# Tuning an antibody against a lipoyl-binding domain

The starting design is an antibody Fv modelled against strands and loops of a bacterial lipoyl-binding domain-containing protein, with its heavy chain making most of the contact. All structures and binding effects here, however plausible, are computed rather than measured.

Starting design: VH: QVQLVQSGAEVKKPGSSVKVSCKASGGTSTKLAISWVRQAPGQGLEWMGGIFPVYNTINYAQKFQGRVTITADESTSTAYMELSSLRSEDTAVYYCARLRFYQSTIIMSVWGQGTTVTVSS VL: QSVLTQPPSVSEAPRQRVTISCSGSSSKVEGWYINWYQQLPGKAPKLLIYYNDRRASGVSDRFSGSKSGTSASLAISGLQSEDEADYYCAAFDIDLIAFVFGGGTQLTVL

Target: MAEIINMPRLSDTMEEGTLAKWFKKVGDSVKEGEILAEIETDKATMEFESFHDGVLLHIGIDEGSTAPVDSIIAVIGSKGEDISSIIKVVV

In silico complex, binder last:
């Protein structure tokens, strides 16, 4: 089952975060515990790690870009899984 | 898989200090994120403090502020908790737990085996 | 006083279903994500449920979590004798950079 990964809230006043760096690309295998990305705000920094084995199916924000809290930043799932219903909402 | 291995049991006199180690292995993170939790006999879990790399801070529960010192040695992936001015009520099992950030919260994903500290005269 | 309140004990017969409550005394709890830990007798705690309703790796689907407002629940179906343990709800308080534990619930399977 696909896991939708959203821009996390790192502090109670945070409205948006910056994707500082991607360490994976669409199509890459992901193991539980692997670091996928680095997210920054003016108050906090985090290494974003996967909680599941799977494949990185979608990247919702480019490296260096800023997005609001709760924006979809990635989708992880089974190889070849259809996620069109998940990503169509963004159009 | 991340594993946490703690130092062995300690017997201490009142007024002394104890330093418990927690060695992490098997992870890919370059930063040590560890929480310390104790449990007195027959009692619940009590958070003492932790290392929070996401906030670039080490933070302590108010109850232990001034008596507890938490440190890390990143080169050996080892965290330490030192509790000073020991009293009999500090007799407890002391756990370390690995912290993981998950979608706007932090969880204690893996726990060490526990270190029994007995404070007696 | 604890911000997260659990009943001290619950009991239920084998193969039945039990729920363990975790009630928040502060409106802050509405924005928290509840985690559940199982502690078998003489063992370290183990992560069971995180983010209100997600099972940790290797946890049976007999365990489920839920949250509504300031109240959370752990449900265990098909009770087995090996489910006898203490269960703790917990949350991370982002304002204080601190963890909060419930007082724990002792489950007996009779």
């Amino acid at each position: 089952m696909a896991e939708i990964i959203n821009m996390p809230r790192l502090s109670d006043t945070m409205e948006e975060g910056t994707l500082a760096k991607w360490f994976k690309k669409v199509g890459d295998s992901v193991k539980e515990g692997e670091i996928l990305a680095e997210i920054e705000t003016d108050k906090a920094t985090m290494e974003f790690e996967s909680f599941h084995d799977g494949v990185l199916l979608h990247i919702g924000i480019d490296e260096g870009s800023t997005a609001p809290v709760d924006s979809i930043i990635a989708v992880i799932g089974s190889k070849g899984e259809d996620i069109s219903s998940i990503i169509k909402v963004v159009v | 898989q991340v594993q946490l291995v703690q130092s062995g049991a300690e017997v201490k006199k009142p007024g002394s200090s104890v330093k418990v180690s927690c060695k992490a292995s098997g992870g890919t993170s370059t930063k040590l994120a560890i929480s310390w939790v104790r449990q007195a006999p027959g009692q619940g879990l009590e958070w003492m403090g932790g290392i929070f790399p996401v906030y670039n801070t080490i933070n302590y529960a108010q109850k232990f502020q001034g008596r507890v010192t938490i440190t890390a040695d990143e080169s050996t992936s080892t965290a330490y908790m030192e509790l000073s001015s020991l009293r009999s009520e500090d007799t407890a099992v002391y756990y370390c737990a690995r912290l993981r950030f998950y979608q706007s919260t932090i969880i204690m994903s893996v726990w060490g085996q526990g270190t029994t500290v007995t404070v007696s005269s | 006083q604890s911000v997260l309140t659990q009943p001290p004990s619950v009991s239920e017969a084998p193969r039945q279903r039990v729920t363990i409550s975790c009630s928040g005394s502060s409106s802050k709890v509405e924005g928290w994500y509840i985690n559940w830990y199982q502690q078998l007798p003489g063992k370290a705690p183990k992560l069971l449920i995180y983010y209100n309703d997600r099972r940790a790796s290797g946890v049976s689907d007999r365990f489920s979590g839920s949250k509504s407002g300031t109240s959370a629940s752990l449900a265990i179906s098909g009770l087995q004798s090996e489910d006898e343990a203490d269960y703790y709800c917990a949350a991370f308080d982002i304002d204080l950079i601190a963890f909060v534990f419930g007082g724990g619930t002792q489950l007996t399977v009779l």

The prefixes H: and L: mark the antibody's heavy and light chains, each numbered sequentially; target residues have no prefix. In CDR-H3, H:R98 and H:R100 form salt bridges with E49, and H:R100 also pairs with E32. Side chains from both chains gather around F51, while CDR-H1 hydrogen-bonds to E47. Each candidate is compared with the reference, the best design so far.

## 1. H:F101→L

Q: In CDR-H3, H:F101 rests against P8, L10 and M46. How does leucine fare here?

A: Predicted affinity is higher, and this candidate becomes the reference. Leucine touches the same nonpolar patch, suggesting that a ring is unnecessary. The backbone of H:T30 gains a hydrogen bond to E47, while CDR-H2 loses those to T45 and L10, so the benefit may reflect a wider resettling.

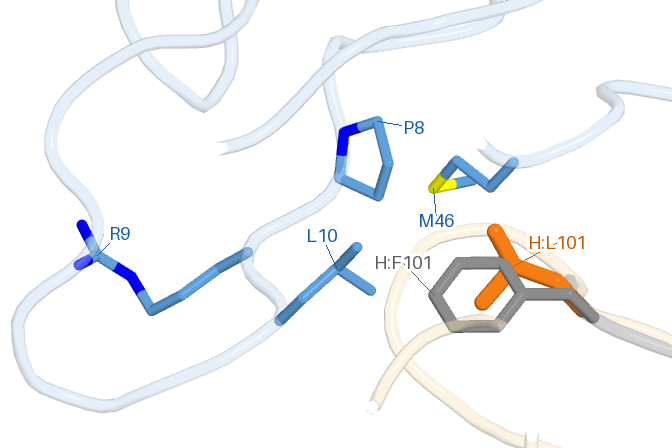
H:F101→L beside P8, L10 and M46, with the old side chain gray, the new one orange and target residues blue. In every panel, a dashed line is a polar contact in that particular model; a bond that most other predictions lack is treated as absent in the text.

## 2. H:N56→G

Q: H:N56 in CDR-H2 only grazes K43 and A44. What does removing its side chain do?

A: The mutation is predicted to be neutral, and the reference stays. Glycine makes no lasting contact, and asparagine probably contributes little.

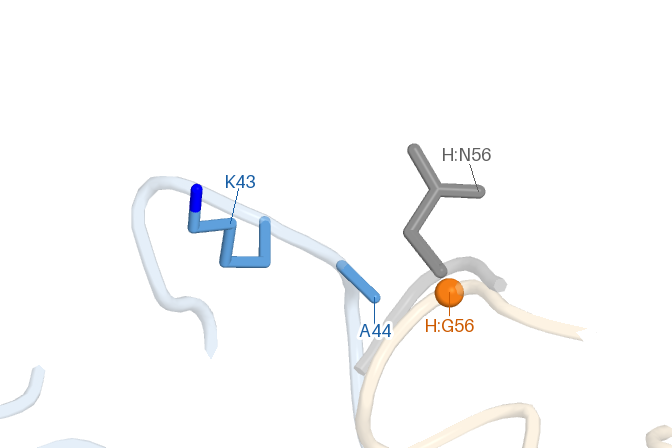
H:N56→G near K43 and A44.

## 3. H:T28→E

Q: H:T28 in CDR-H1 lightly brushes G33, E34 and I35. What happens with glutamate?

A: It is predicted to boost binding and is kept. Glutamate lies against E34 and hydrogen-bonds to the I35 backbone. Its longer reach apparently outweighs the repulsion from E34.

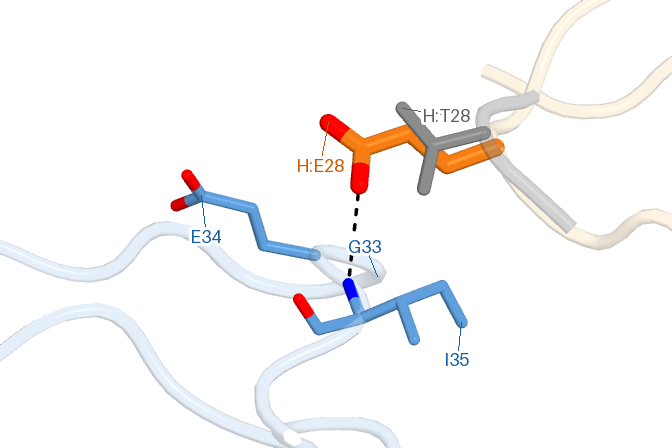
H:T28→E beside G33, E34 and I35.

## 4. H:Y102→D

Q: H:Y102 in CDR-H3 hydrogen-bonds to E3 and leans on both E3 and F51. How does aspartate compare?

A: Predicted affinity is far lower, so tyrosine stays. The complex cannot be modelled reliably, leaving the new contacts unknown. Plausibly, aspartate is too short to cover F51 and is repelled by E3.

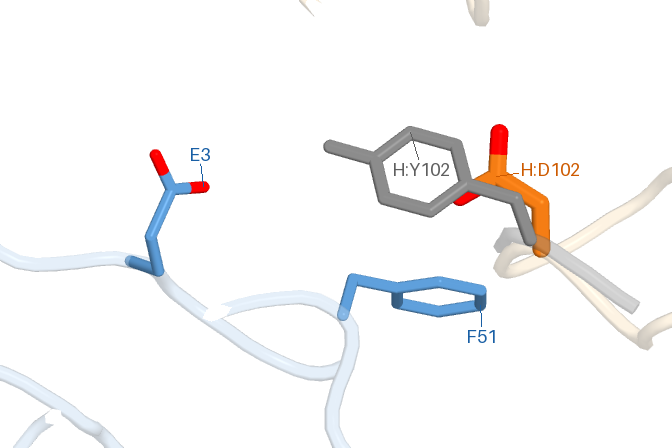
H:Y102→D with E3 and F51.

## 5. L:S57→F and L:I94→Q

Q: L:S57 in CDR-L2 scarcely reaches E32, and L:I94 in CDR-L3 skims R9 and L10. What follows from introducing phenylalanine and glutamine together?

A: The pair is predicted to be beneficial, and both enter the reference. Phenylalanine settles against E32, while glutamine contacts L10 and hydrogen-bonds to the backbone of R9 and L10. Added surface contact or the amide's bonds could explain the gain, but neither mutation can be credited alone.

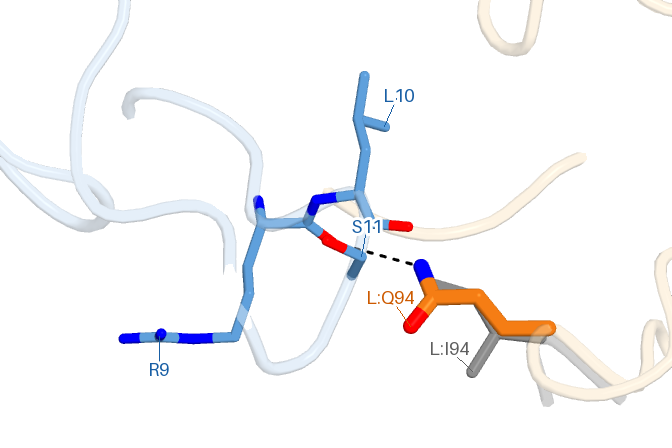
L:I94→Q beside R9, L10 and S11.

## 6. L:Y50→D

Q: The framework residue L:Y50 sits against F51 and hydrogen-bonds to the target's H52. What does aspartate do here?

A: It is predicted to diminish binding and is dropped. Aspartate holds no stable contact, H:I107 loses F51, and L:F57 loses E32. The ring probably supports the surrounding cluster, and new heavy-chain contacts with L10 do not appear to compensate.

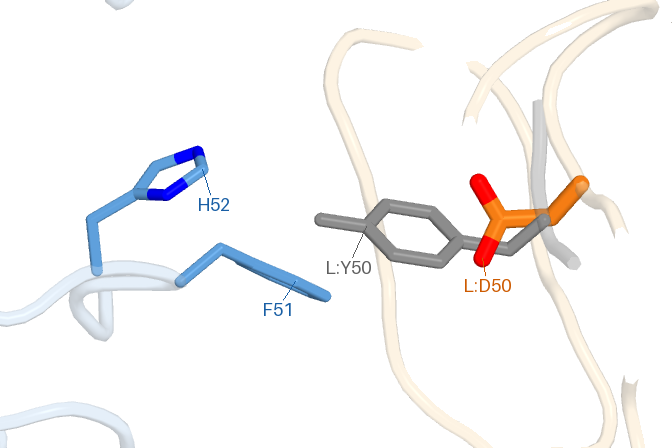
L:Y50→D with the target's F51 and H52.

## 7. H:P53→Q

Q: H:P53 in CDR-H2 has only marginal contact with A44. What is the effect of glutamine?

A: Predicted affinity is higher, making this the new reference. Glutamine hydrogen-bonds to the T45 backbone, which proline's side chain cannot do. That may explain the gain, as may L:D95 no longer sitting near the like-charged D12, although L:Q94 stops resting on L10.

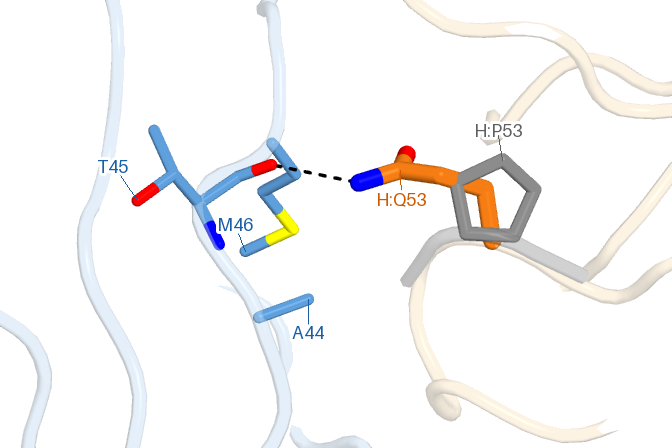
H:P53→Q beside A44, T45 and M46.

## 8. H:T30→K

Q: H:T30 in CDR-H1 hydrogen-bonds to E47 through both backbone and side chain. How does lysine compare?

A: Predicted affinity is about the same, and threonine is retained. Only the backbone bond survives, and no salt bridge appears. General attraction to this acidic surface might offset the lost bond.

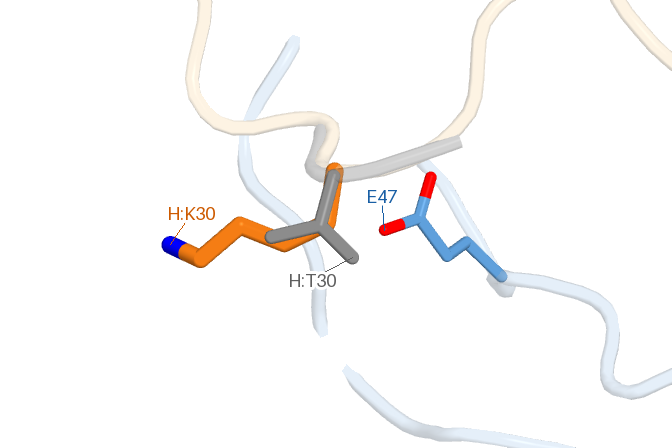
H:T30→K next to E47.

## 9. L:F57→M

Q: L:F57 now lies against E32 and D53. What changes with methionine?

A: The swap is predicted to be neutral, so phenylalanine stays. Methionine keeps the E32 contact but not the one with D53, suggesting that another large nonpolar side chain can serve.

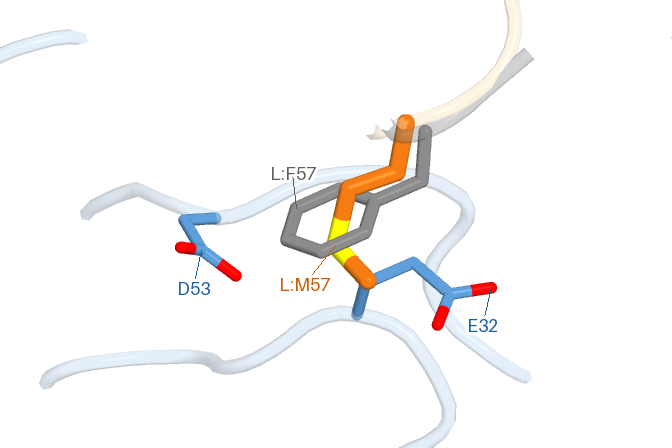
L:F57→M beside E32 and D53.

## 10. H:Y102→D

Q: H:Y102 still bonds to E3 and contacts E3 and F51. How does aspartate fare in the updated reference?

A: Again it is predicted to be strongly deleterious and is rejected. No dependable binding arrangement emerges, so the intervening mutations do not seem to relieve the need for tyrosine.

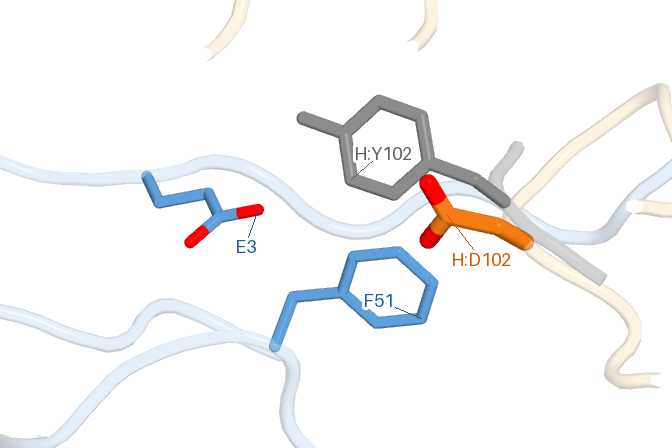
H:Y102→D near E3 and F51.

## 11. H:S104→R

Q: H:S104 in CDR-H3 nestles against R9 and hydrogen-bonds to its backbone. What does arginine bring?

A: Predicted affinity is lower, and serine remains. Arginine forms a salt bridge with D70, but loses the backbone bond and puts positive charge beside R9. H:Y102 also lets go of E3. These costs probably exceed the gains.

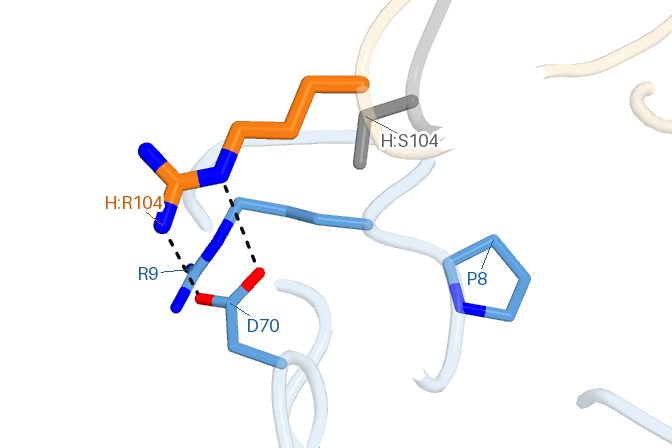
H:S104→R with P8, R9 and D70.

## 12. H:S104→G

Q: What if the same serine, with its bond to the R9 backbone, becomes glycine?

A: This is also predicted to diminish binding and is set aside. Glycine merely brushes P8 and R9. Both replacements lose the backbone bond, which suggests that serine's hydroxyl matters.

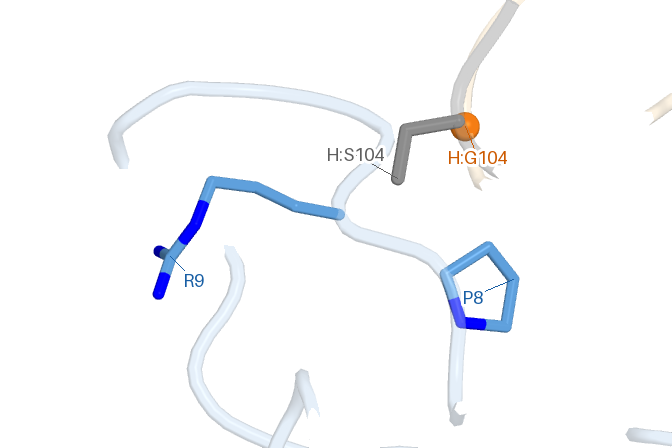
H:S104→G beside P8 and R9.

## 13. L:Q94→Y

Q: L:Q94 hydrogen-bonds to the R9 backbone. How does tyrosine do in its place?

A: Predicted affinity is much lower, so glutamine stays. The candidate's placement is too uncertain for contacts to explain why. One possibility is that a bulky, rigid ring cannot fit where isoleucine and glutamine do.

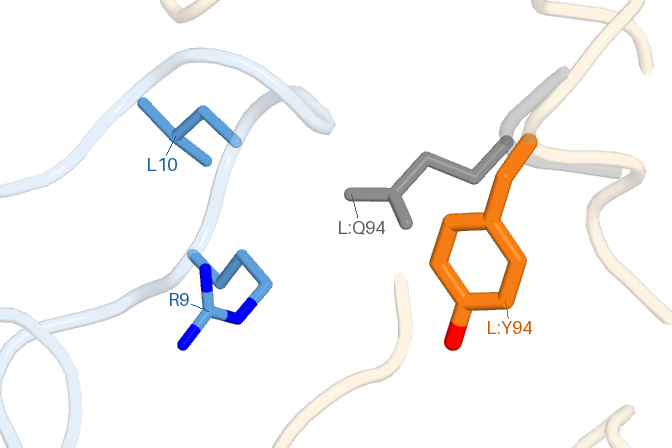
L:Q94→Y near R9 and L10, overlaid on the reference's pose.

## 14. H:Y102→R

Q: H:Y102 contacts F51 and the acidic E3. What happens with positively charged arginine?

A: The mutation is predicted to diminish binding sharply and is discarded. It yields no trustworthy model of the complex. Since both charges fare badly, tyrosine's aromatic shape and hydroxyl probably matter more than charge pairing with E3.

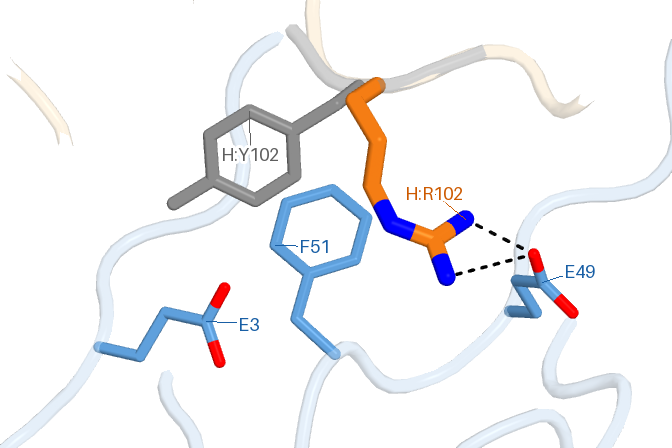
H:Y102→R with E3, E49 and F51.

## 15. H:S29→K

Q: H:S29 in CDR-H1 hydrogen-bonds to E47. What is the effect of lysine?

A: It is predicted to be deleterious, and the reference stands. Lysine only grazes I35, E47 and E49, while H:T30 and H:K31 lose their hold on E47. The long side chain likely displaces a loop that serine lets sit close.

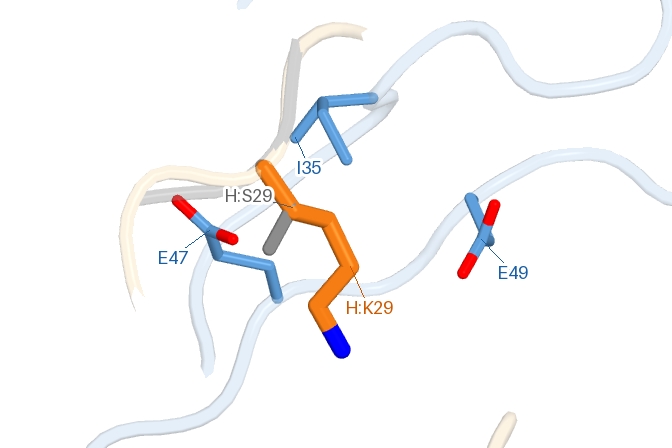
H:S29→K near I35, E47 and E49.

## 16. L:Y50→D

Q: L:Y50 still engages the target's F51 and H52. How does aspartate fare with H:Q53 present?

A: Predicted affinity is far lower, and tyrosine is kept. Aspartate again finds no steady partner, and H:I107 loses F51. H:Y102 also stops resting on E3, and L:F57 on D53, which may explain the larger penalty than in candidate 6.

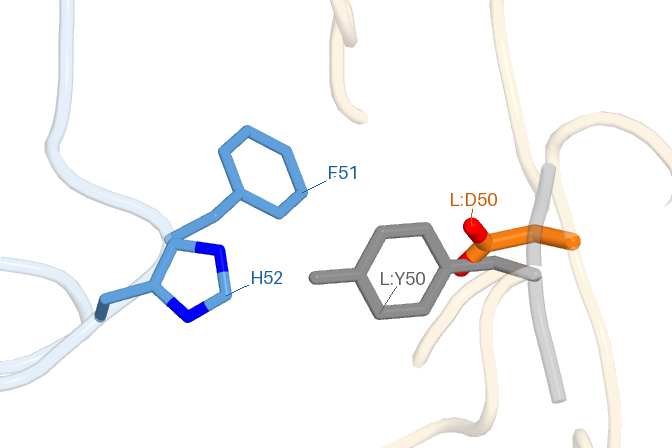
L:Y50→D beside the target's F51 and H52.

## The resulting design

Candidate 7 is the best overall, carrying H:T28→E, H:P53→Q, H:F101→L, L:S57→F and L:I94→Q. Its predicted affinity is far higher than the starting design's, and its interface is modelled with confidence.

Final design: VH: QVQLVQSGAEVKKPGSSVKVSCKASGGESTKLAISWVRQAPGQGLEWMGGIFQVYNTINYAQKFQGRVTITADESTSTAYMELSSLRSEDTAVYYCARLRLYQSTIIMSVWGQGTTVTVSS VL: QSVLTQPPSVSEAPRQRVTISCSGSSSKVEGWYINWYQQLPGKAPKLLIYYNDRRAFGVSDRFSGSKSGTSASLAISGLQSEDEADYYCAAFDQDLIAFVFGGGTQLTVL

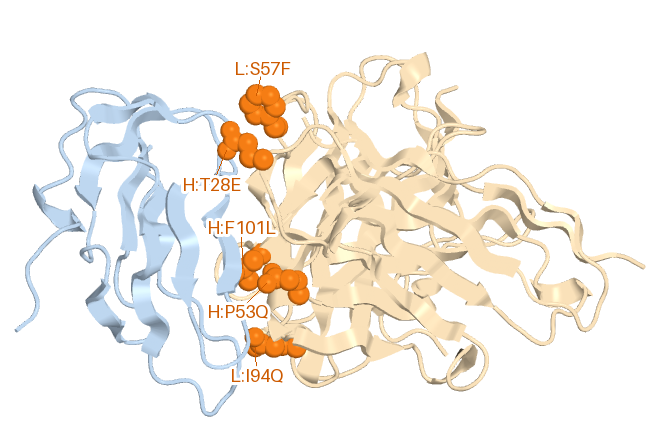
The whole final complex, with the target pale blue, the binder pale orange and side chains that differ from the start as orange spheres.

## What this target wants

The predictions favor tyrosines at H:102 and L:50, each combining contact on F51 with a hydrogen bond. H:I107 and H:R100 complete that cluster, and H:R98 and H:R100 supply salt bridges to the acidic surface, though these three residues are untested.

Around this core, they favor leucine over phenylalanine at H:101 and small hydrogen-bonding serines at H:29 and H:104. They also favor longer polar side chains that reach the target's backbone: glutamate at H:28 and glutamine at H:53 and, less certainly, L:94. Phenylalanine and methionine serve similarly at L:57, while H:30 tolerates lysine and H:56 glycine.

The predictions argue against charged replacements for the two tyrosines, tyrosine at L:94, glycine at H:104, and long basic side chains at H:29 or H:104. Although the site is acidic, none of the added positive charges improves predicted binding, so close fit appears to count for more than opposite charge.